The patch that this antibody covered on its target, a DUF2789 domain-containing protein, ran from a helix into the neighbouring loops. The helix displayed acidic side chains, an arginine and a tyrosine, while the loops offered prolines, other nonpolar residues and exposed backbone.

The target's sequence: MDTSKHTFSTLFQQLGLAADSDSIEDFIVRYSPLPSEVALQDAPFWSDSQAQFLEEGLEDDSDWAEIIDELDARMRH

The starting Fv, with its heavy chain (HC) and light chain (LC): VH: QVQLQESGAGLVKPSETLSLTCGVAGGSGSNDAFSWIRQPPGKGLEWIGEIFAKGVKYYNPSLKSRVTISVDTSKSQFSLKLSSVTAADTAVYYCARERKDDNESYLIEYWGQGTLVTVSS VL: DIQMTQSPSILSASVGDRVTITCRASQSVNKYKAWYQQKPGKAPTLVIYDTSNLQSGVPSRFSGTESGTEFTLTISSLQPDDFATYYCQQYNRNPRTFGQGTKLEIK

Predicted structure:
């Protein structure tokens, strides 16, 4: 059983994106603020596989839900 | 081939709303992004904002209170409205199509030919 | 907003010259930098994206480089078709911003 905590770095690695702290911040700032009526997984800048990963991570009681929720919060400002 | 064509009134009275439409030919996907840019005569370029095909939009804060960008994917069109115009809004207005680059960011790749909008009474 | 400062504002040069145009961003914009060429009465066209990548169809005499807070557009051997106004642009953060332009004129 994997009980490892996930970070923005591990999330971005899983999404296939540059995962260093500067690249992560650039991504977040570039697409912020995401309009309140758009769910994070429905944002237009994800690939289909990225969107599916985010949607499944939120619907599942997995280790990813907390960090995905944190990303969502960060992108609303 | 991607082609963009601006249309709309070339003369707008002060305090009224500038309204332009951009027709897009040459393919479209769920990740498409489009933008409006303007250039006052003899001056530099100012980014107005962008819209994704799904309707998510981002505006230049300097214009945000007066600008609306919208998309109609069924007609392959997107539009610009700029309210409460003054002479300072006289410019060539360009619509443009953005491309996702190798670093997952969007850059302006193809520009329409531009249309001059003059604000005058 | 990220300011883009170009220099020079006007550059006079002859066919065959090597010319450089410099742009400085007011803060880091990572790789998300572009150069546009605009001829009178025409829309801008993309020359360089991602700091150094040549857009398809642009001649190989055009190149982009960076050093520190600056990035440059270089034309290695100026041709008659290259006399135009050039704009740098950052697309790392909104609002997207352009430099004020460099007019490249025949000497």

Residues are numbered sequentially along each chain, not by an antibody scheme. All structures and binding effects here are model predictions, and experiments might show something different.

## HC Tyr106 to Lys

Swapping HC Tyr106 to Lys in CDR-H3 left the variant level with the starting design by the score. The tyrosine had only grazed target Tyr31, Pro44 and Phe45. Lysine lay against target Arg30 and Tyr31 and hydrogen-bonded to the Arg30 backbone, while HC Asn103 picked up hydrogen bonds nearby. However, HC Glu104 left target Leu17, and LC Asn92 let go of target Asp26. Gains and losses may have cancelled, and the start remained the running best.

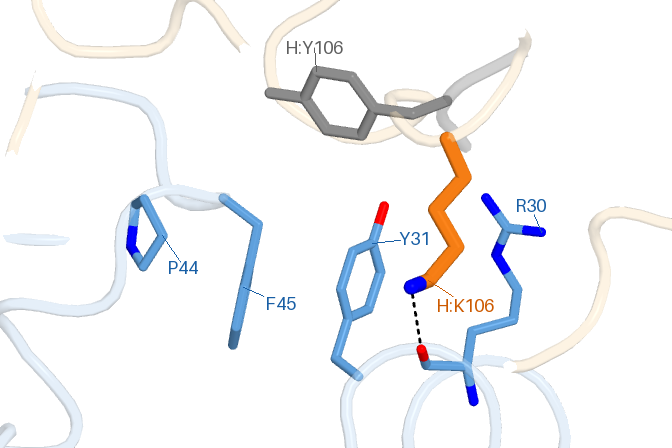
HC Tyr106 to Lys, with the old side chain in gray, the new one in orange, and target Arg30, Tyr31, Pro44 and Phe45 in blue. The close-ups each come from a single predicted structure, whose polar contacts are dashed; the text follows the consensus of the predictions, so the two can differ.

## LC Tyr32 to Asp

LC Tyr32 to Asp, in CDR-L1, made no real difference to the score. Aspartate turned a marginal contact with target Arg30 into a salt bridge, while LC Asn92 stopped resting on target Asp26. A surface charge pair often does little more than repay the cost of shedding water, which may have happened here. The tyrosine stayed.

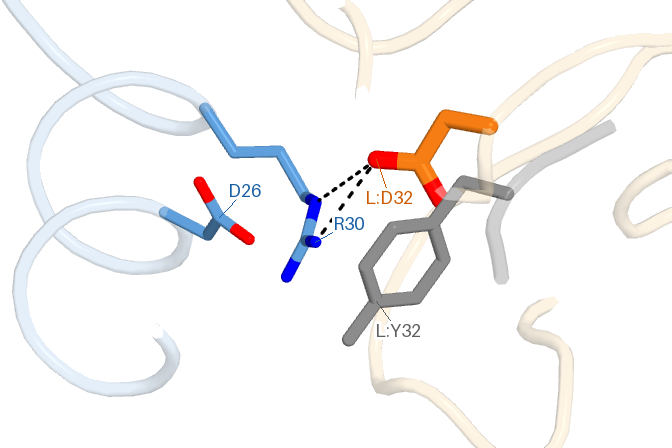
LC Tyr32 to Asp, beside target Asp26 and Arg30.

## HC Lys54 to Tyr

The variant carrying HC Lys54 to Tyr, in CDR-H2, was inferior by the score. Lysine had sat just within reach of target Asp42 and Pro44, so a loose attraction to the aspartate may have been lost. The tyrosine variant could not be placed reliably on the target, leaving no contacts to check that idea against. The swap was dropped.

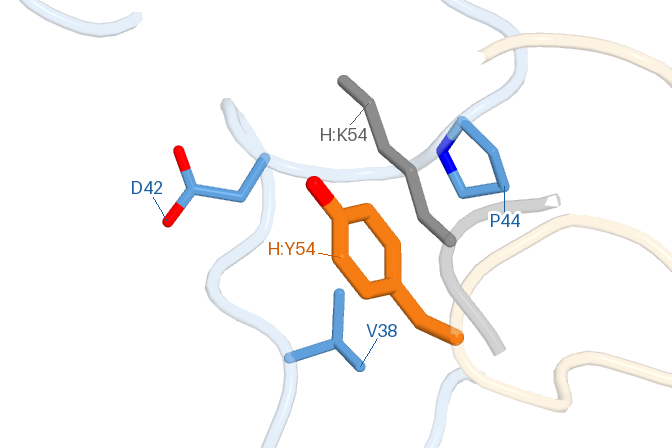
HC Lys54 to Tyr, with target Val38, Asp42 and Pro44.

## LC Asn30 to Arg

Changing LC Asn30 to Arg in CDR-L1 proved superior by the score, and this variant became the running best. Asparagine had brushed target Ser23 and Asp26. Arginine also made only light contact, but its reach extended to target Asp20 and Asp22. A positive charge near this cluster of aspartates probably helped even without a settled salt bridge. The HC Glu104 backbone also gained a hydrogen bond to target Arg30.

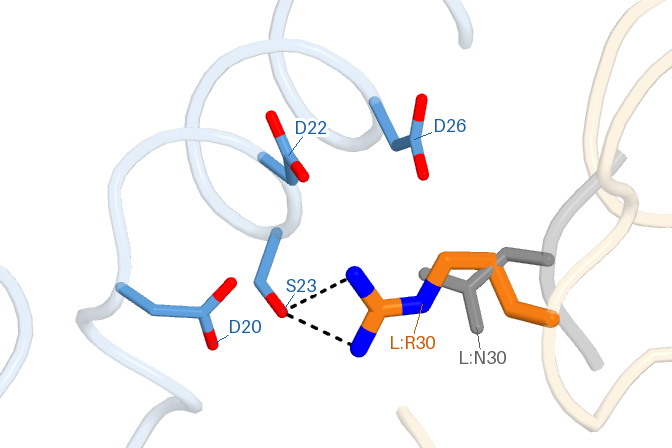
LC Asn30 to Arg, with target Asp20, Asp22, Ser23 and Asp26.

## HC Lys57 to Ala

By the score, HC Lys57 to Ala was superior to the running best, and it was carried forward. Neither side chain at this CDR-H2 position kept a lasting contact with the target. Elsewhere, LC Arg30 settled against target Asp22, and the HC Glu104 backbone lost its bond to target Arg30. The contacts do not clearly explain the gain, which may have been indirect.

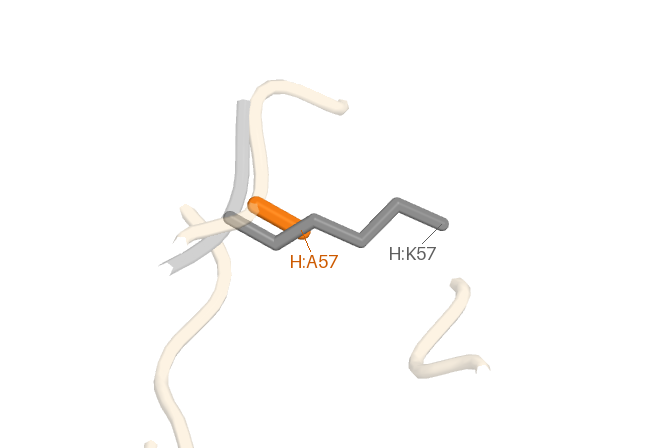
HC Lys57 to Ala, with no target residue near enough to be drawn.

## LC Arg96 to Phe

In CDR-L3, LC Arg96 to Phe gave a superior variant by the score and a new running best. The arginine had found no stable partner on the target, whereas phenylalanine packed against target Arg30. That target residue also gained a salt bridge with HC Glu50, while giving up contacts with HC Ser105, LC Tyr32 and the LC Asn92 backbone. Replacing a positive charge with an aromatic face plausibly made a more welcoming site for the target's arginine.

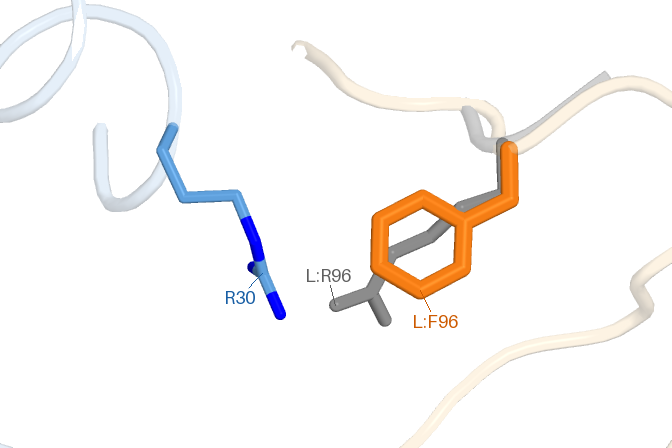
LC Arg96 to Phe, next to target Arg30.

## LC Tyr32 to Ser

With LC Tyr32 to Ser, the score was essentially unchanged, and the swap was not kept. By now the tyrosine both leaned on target Asp26 and hydrogen-bonded to it, and serine did neither. Other contacts slipped too, but LC Asn92 and LC Arg93 engaged Asp26, the latter through a salt bridge. These neighbours may have covered for the missing ring.

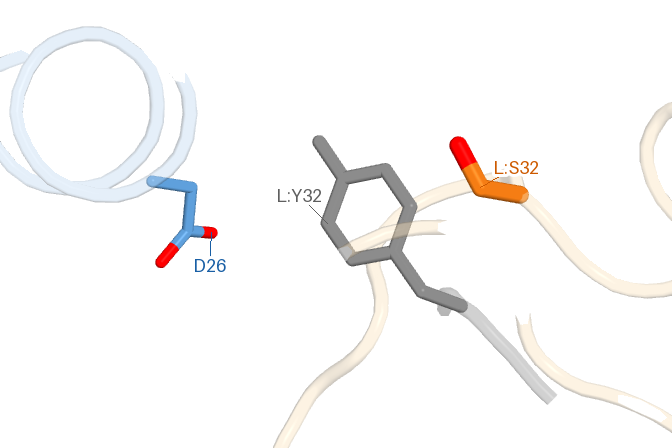
LC Tyr32 to Ser, shown with target Asp26.

## LC Arg30 to Gly

Taking LC Arg30 to Gly produced a variant that was inferior by the score. In the running best, this arginine formed salt bridges with target Asp22 and Asp26 and a hydrogen bond with target Ser23. Glycine, with no side chain, kept none of them, and LC Tyr32 also lost its hydrogen bond to Asp26. A new bond from LC Asn92 to that aspartate apparently could not compensate, and the arginine was retained.

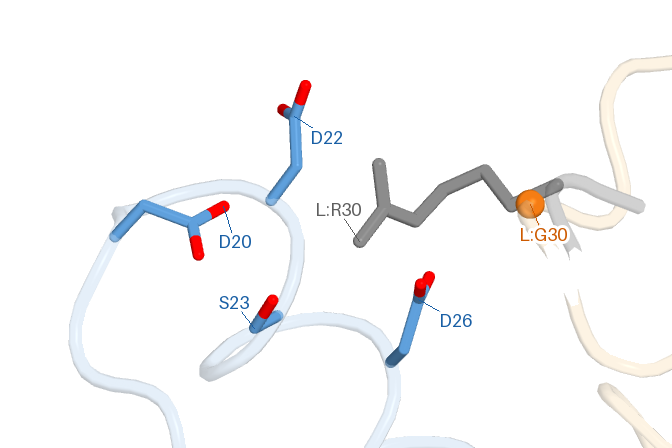
LC Arg30 to Gly, with target Asp20, Asp22, Ser23 and Asp26.

## HC Phe52 to Val

HC Phe52 to Val, in CDR-H2, came out inferior by the score and was set aside. The phenylalanine ring had spanned target Tyr31 and Pro44, but valine reached only the proline, and HC Lys54 lost its own contact there. This thinner packing may have outweighed new hydrogen bonds from HC Ser105 and the HC Tyr106 backbone to target Arg30.

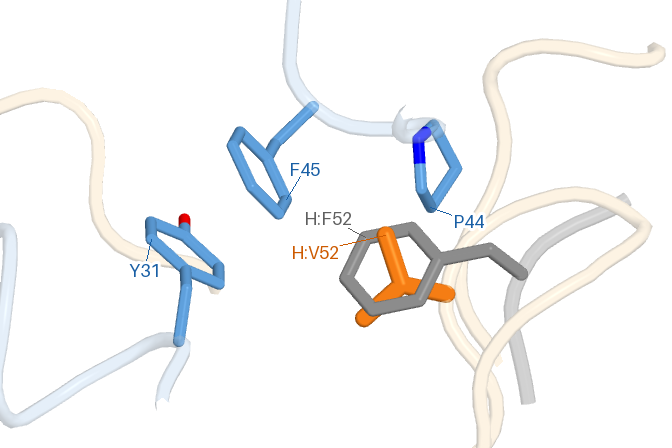
HC Phe52 to Val, near target Tyr31, Pro44 and Phe45.

## LC Asn92 to Arg

The CDR-L3 swap LC Asn92 to Arg was superior by the score and joined the running best. Asparagine had been only skimming target Asp26 and Arg30. The longer, positively charged arginine lay against Asp26 and formed a salt bridge with it, a likely source of the gain. Target Arg30 also acquired a salt bridge with HC Glu98 and a hydrogen bond with the HC Tyr106 backbone, although LC Arg30 lost its bond to target Ser23.

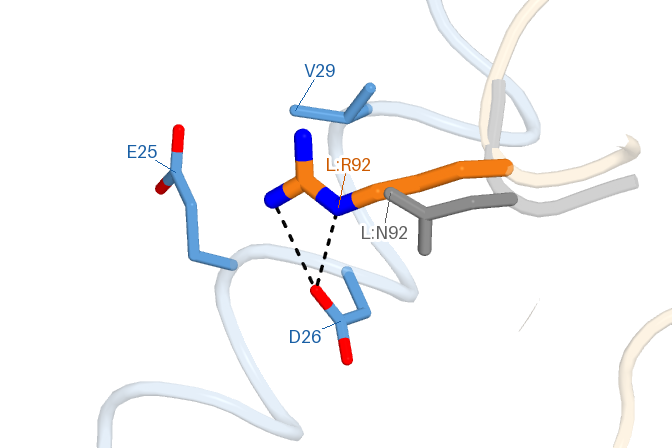
LC Asn92 to Arg, alongside target Glu25, Asp26 and Val29.

## HC Phe52 to His

Exchanging HC Phe52 to His left the score about where it was. In this running best, the phenylalanine rested on target Pro44 alone, and histidine did the same, as might be expected of another flat ring. HC Tyr106 came away from target Phe45 at no evident cost. Phenylalanine was kept.

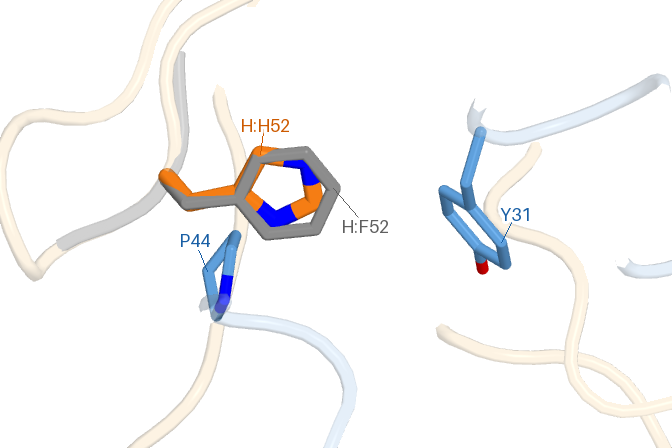
HC Phe52 to His, with target Tyr31 and Pro44.

## LC Arg92 to Asp

LC Arg92 to Asp was far inferior by the score, so the arginine stayed. In place of the salt bridge to target Asp26, two negative charges now sat close together. Target Arg30 also lost its links to HC Glu98 and the HC Tyr106 backbone. LC Arg93 paired with Asp26 instead, but the repulsion and lost contacts probably dominated.

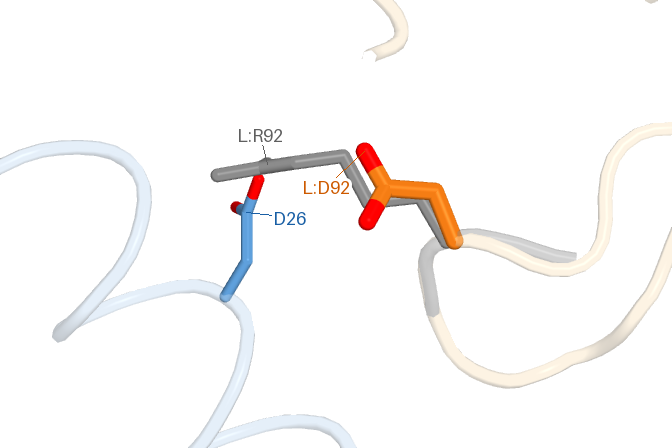
LC Arg92 to Asp near target Asp26, with the old binder laid onto the new pose.

## LC Tyr32 to Ala

Trimming LC Tyr32 to Ala made the variant far inferior by the score, and it was discarded. Alanine lost the tyrosine's hydrogen bond and packing with target Asp26. LC Arg92 stopped packing there too, and HC Tyr106 lost contacts with target Arg30 and Phe45.

Losing the ring cannot be the whole explanation, because aspartate and serine had been tolerated here. Those swaps were made in earlier designs, however, and each came with replacement contacts. None appeared with alanine, which suggests that the tyrosine's value depended on its surroundings.

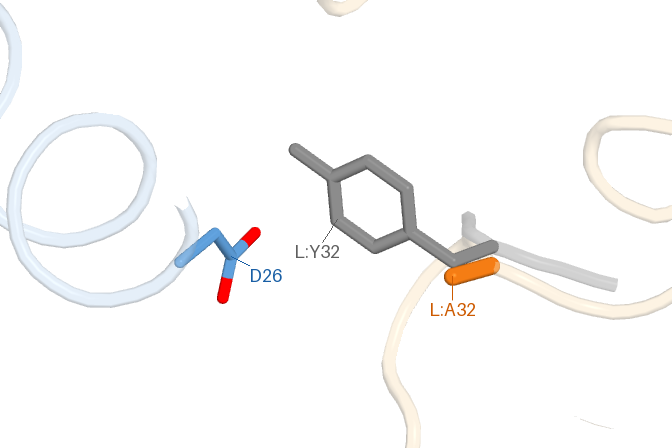
LC Tyr32 to Ala, shown with target Asp26.

## HC Phe52 to Ser

A variant with HC Phe52 to Ser roughly tied the running best by the score and did not replace it. Serine still touched target Pro44, although some contacts elsewhere disappeared, including the salt bridge from HC Glu98 to target Arg30. Since so small a residue was tolerated, size alone cannot explain the valine result. Valine's branched shape may have mattered, or the ring may have counted for more in the earlier design, where it also reached target Tyr31.

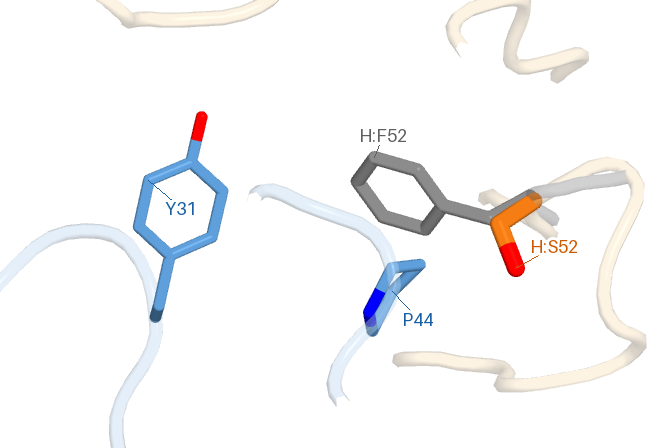
HC Phe52 to Ser, with target Tyr31 and Pro44.

## HC Ser105 to Met

HC Ser105 to Met, in CDR-H3, was neutral by the score and was not adopted. Serine had made glancing contact with target Arg30 and Tyr31, while methionine lay against Arg30. HC Asn31 gained hydrogen bonds to the target backbone at Pro44 and Trp46, but the HC Tyr106 backbone lost its bond to target Arg30. The result looked like an even trade.

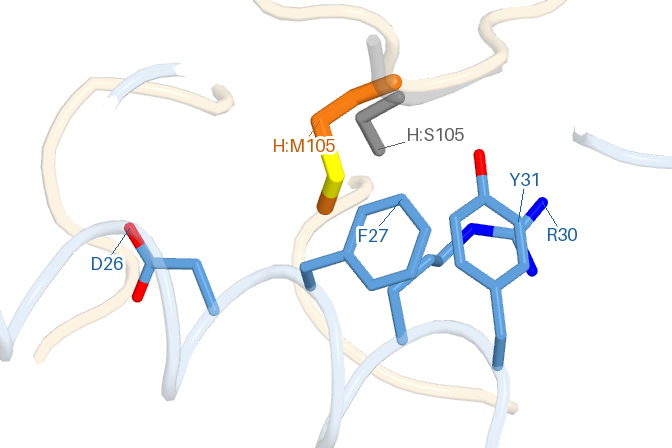
HC Ser105 to Met, among target Asp26, Phe27, Arg30 and Tyr31.

## The overall best design

The best design combined LC Asn30 to Arg, HC Lys57 to Ala, LC Arg96 to Phe and LC Asn92 to Arg. It was far superior to the start by the score, and its interface was predicted with confidence.

Its sequence: VH: QVQLQESGAGLVKPSETLSLTCGVAGGSGSNDAFSWIRQPPGKGLEWIGEIFAKGVAYYNPSLKSRVTISVDTSKSQFSLKLSSVTAADTAVYYCARERKDDNESYLIEYWGQGTLVTVSS VL: DIQMTQSPSILSASVGDRVTITCRASQSVRKYKAWYQQKPGKAPTLVIYDTSNLQSGVPSRFSGTESGTEFTLTISSLQPDDFATYYCQQYRRNPFTFGQGTKLEIK

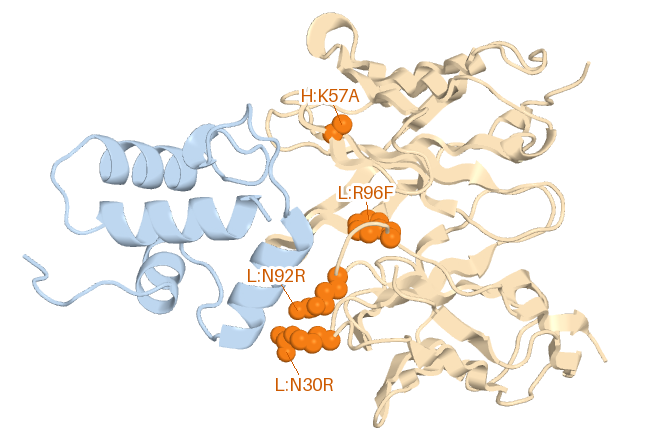
The whole final complex, with the target in pale blue, the binder in pale orange and the side chains that differ from the start as orange spheres.

## What this target wants from a binder

The predictions favored positive charge facing the acidic part of the helix, with LC Arg30 bridging target Asp22 and Asp26, and LC Arg92 pairing with Asp26. LC Tyr32 added a ring and a hydrogen bond at the same aspartate. Target Arg30, one helical turn along, called for different chemistry: an aromatic side chain at LC position 96, with HC Glu50 and HC Glu98 as acidic partners.

The heavy chain covered the rest, with HC Tyr58 and HC Tyr106 on target Tyr31, and HC Phe52, Lys54 and Val56 around target Pro44. HC position 52 accepted histidine or serine in the final setting, and alanine was preferred to lysine at HC position 57 despite making no steady contact.

The predictions argued most strongly against an acid at LC position 92 and against alanine at LC position 32 in the final setting. They also disfavored glycine at LC 30, arginine at LC 96, valine at HC 52 and, for less certain reasons, tyrosine at HC 54. Extra contacts alone did not ensure better predicted binding, and the most interpretable gains came from matching each side chain to the local charge of the target.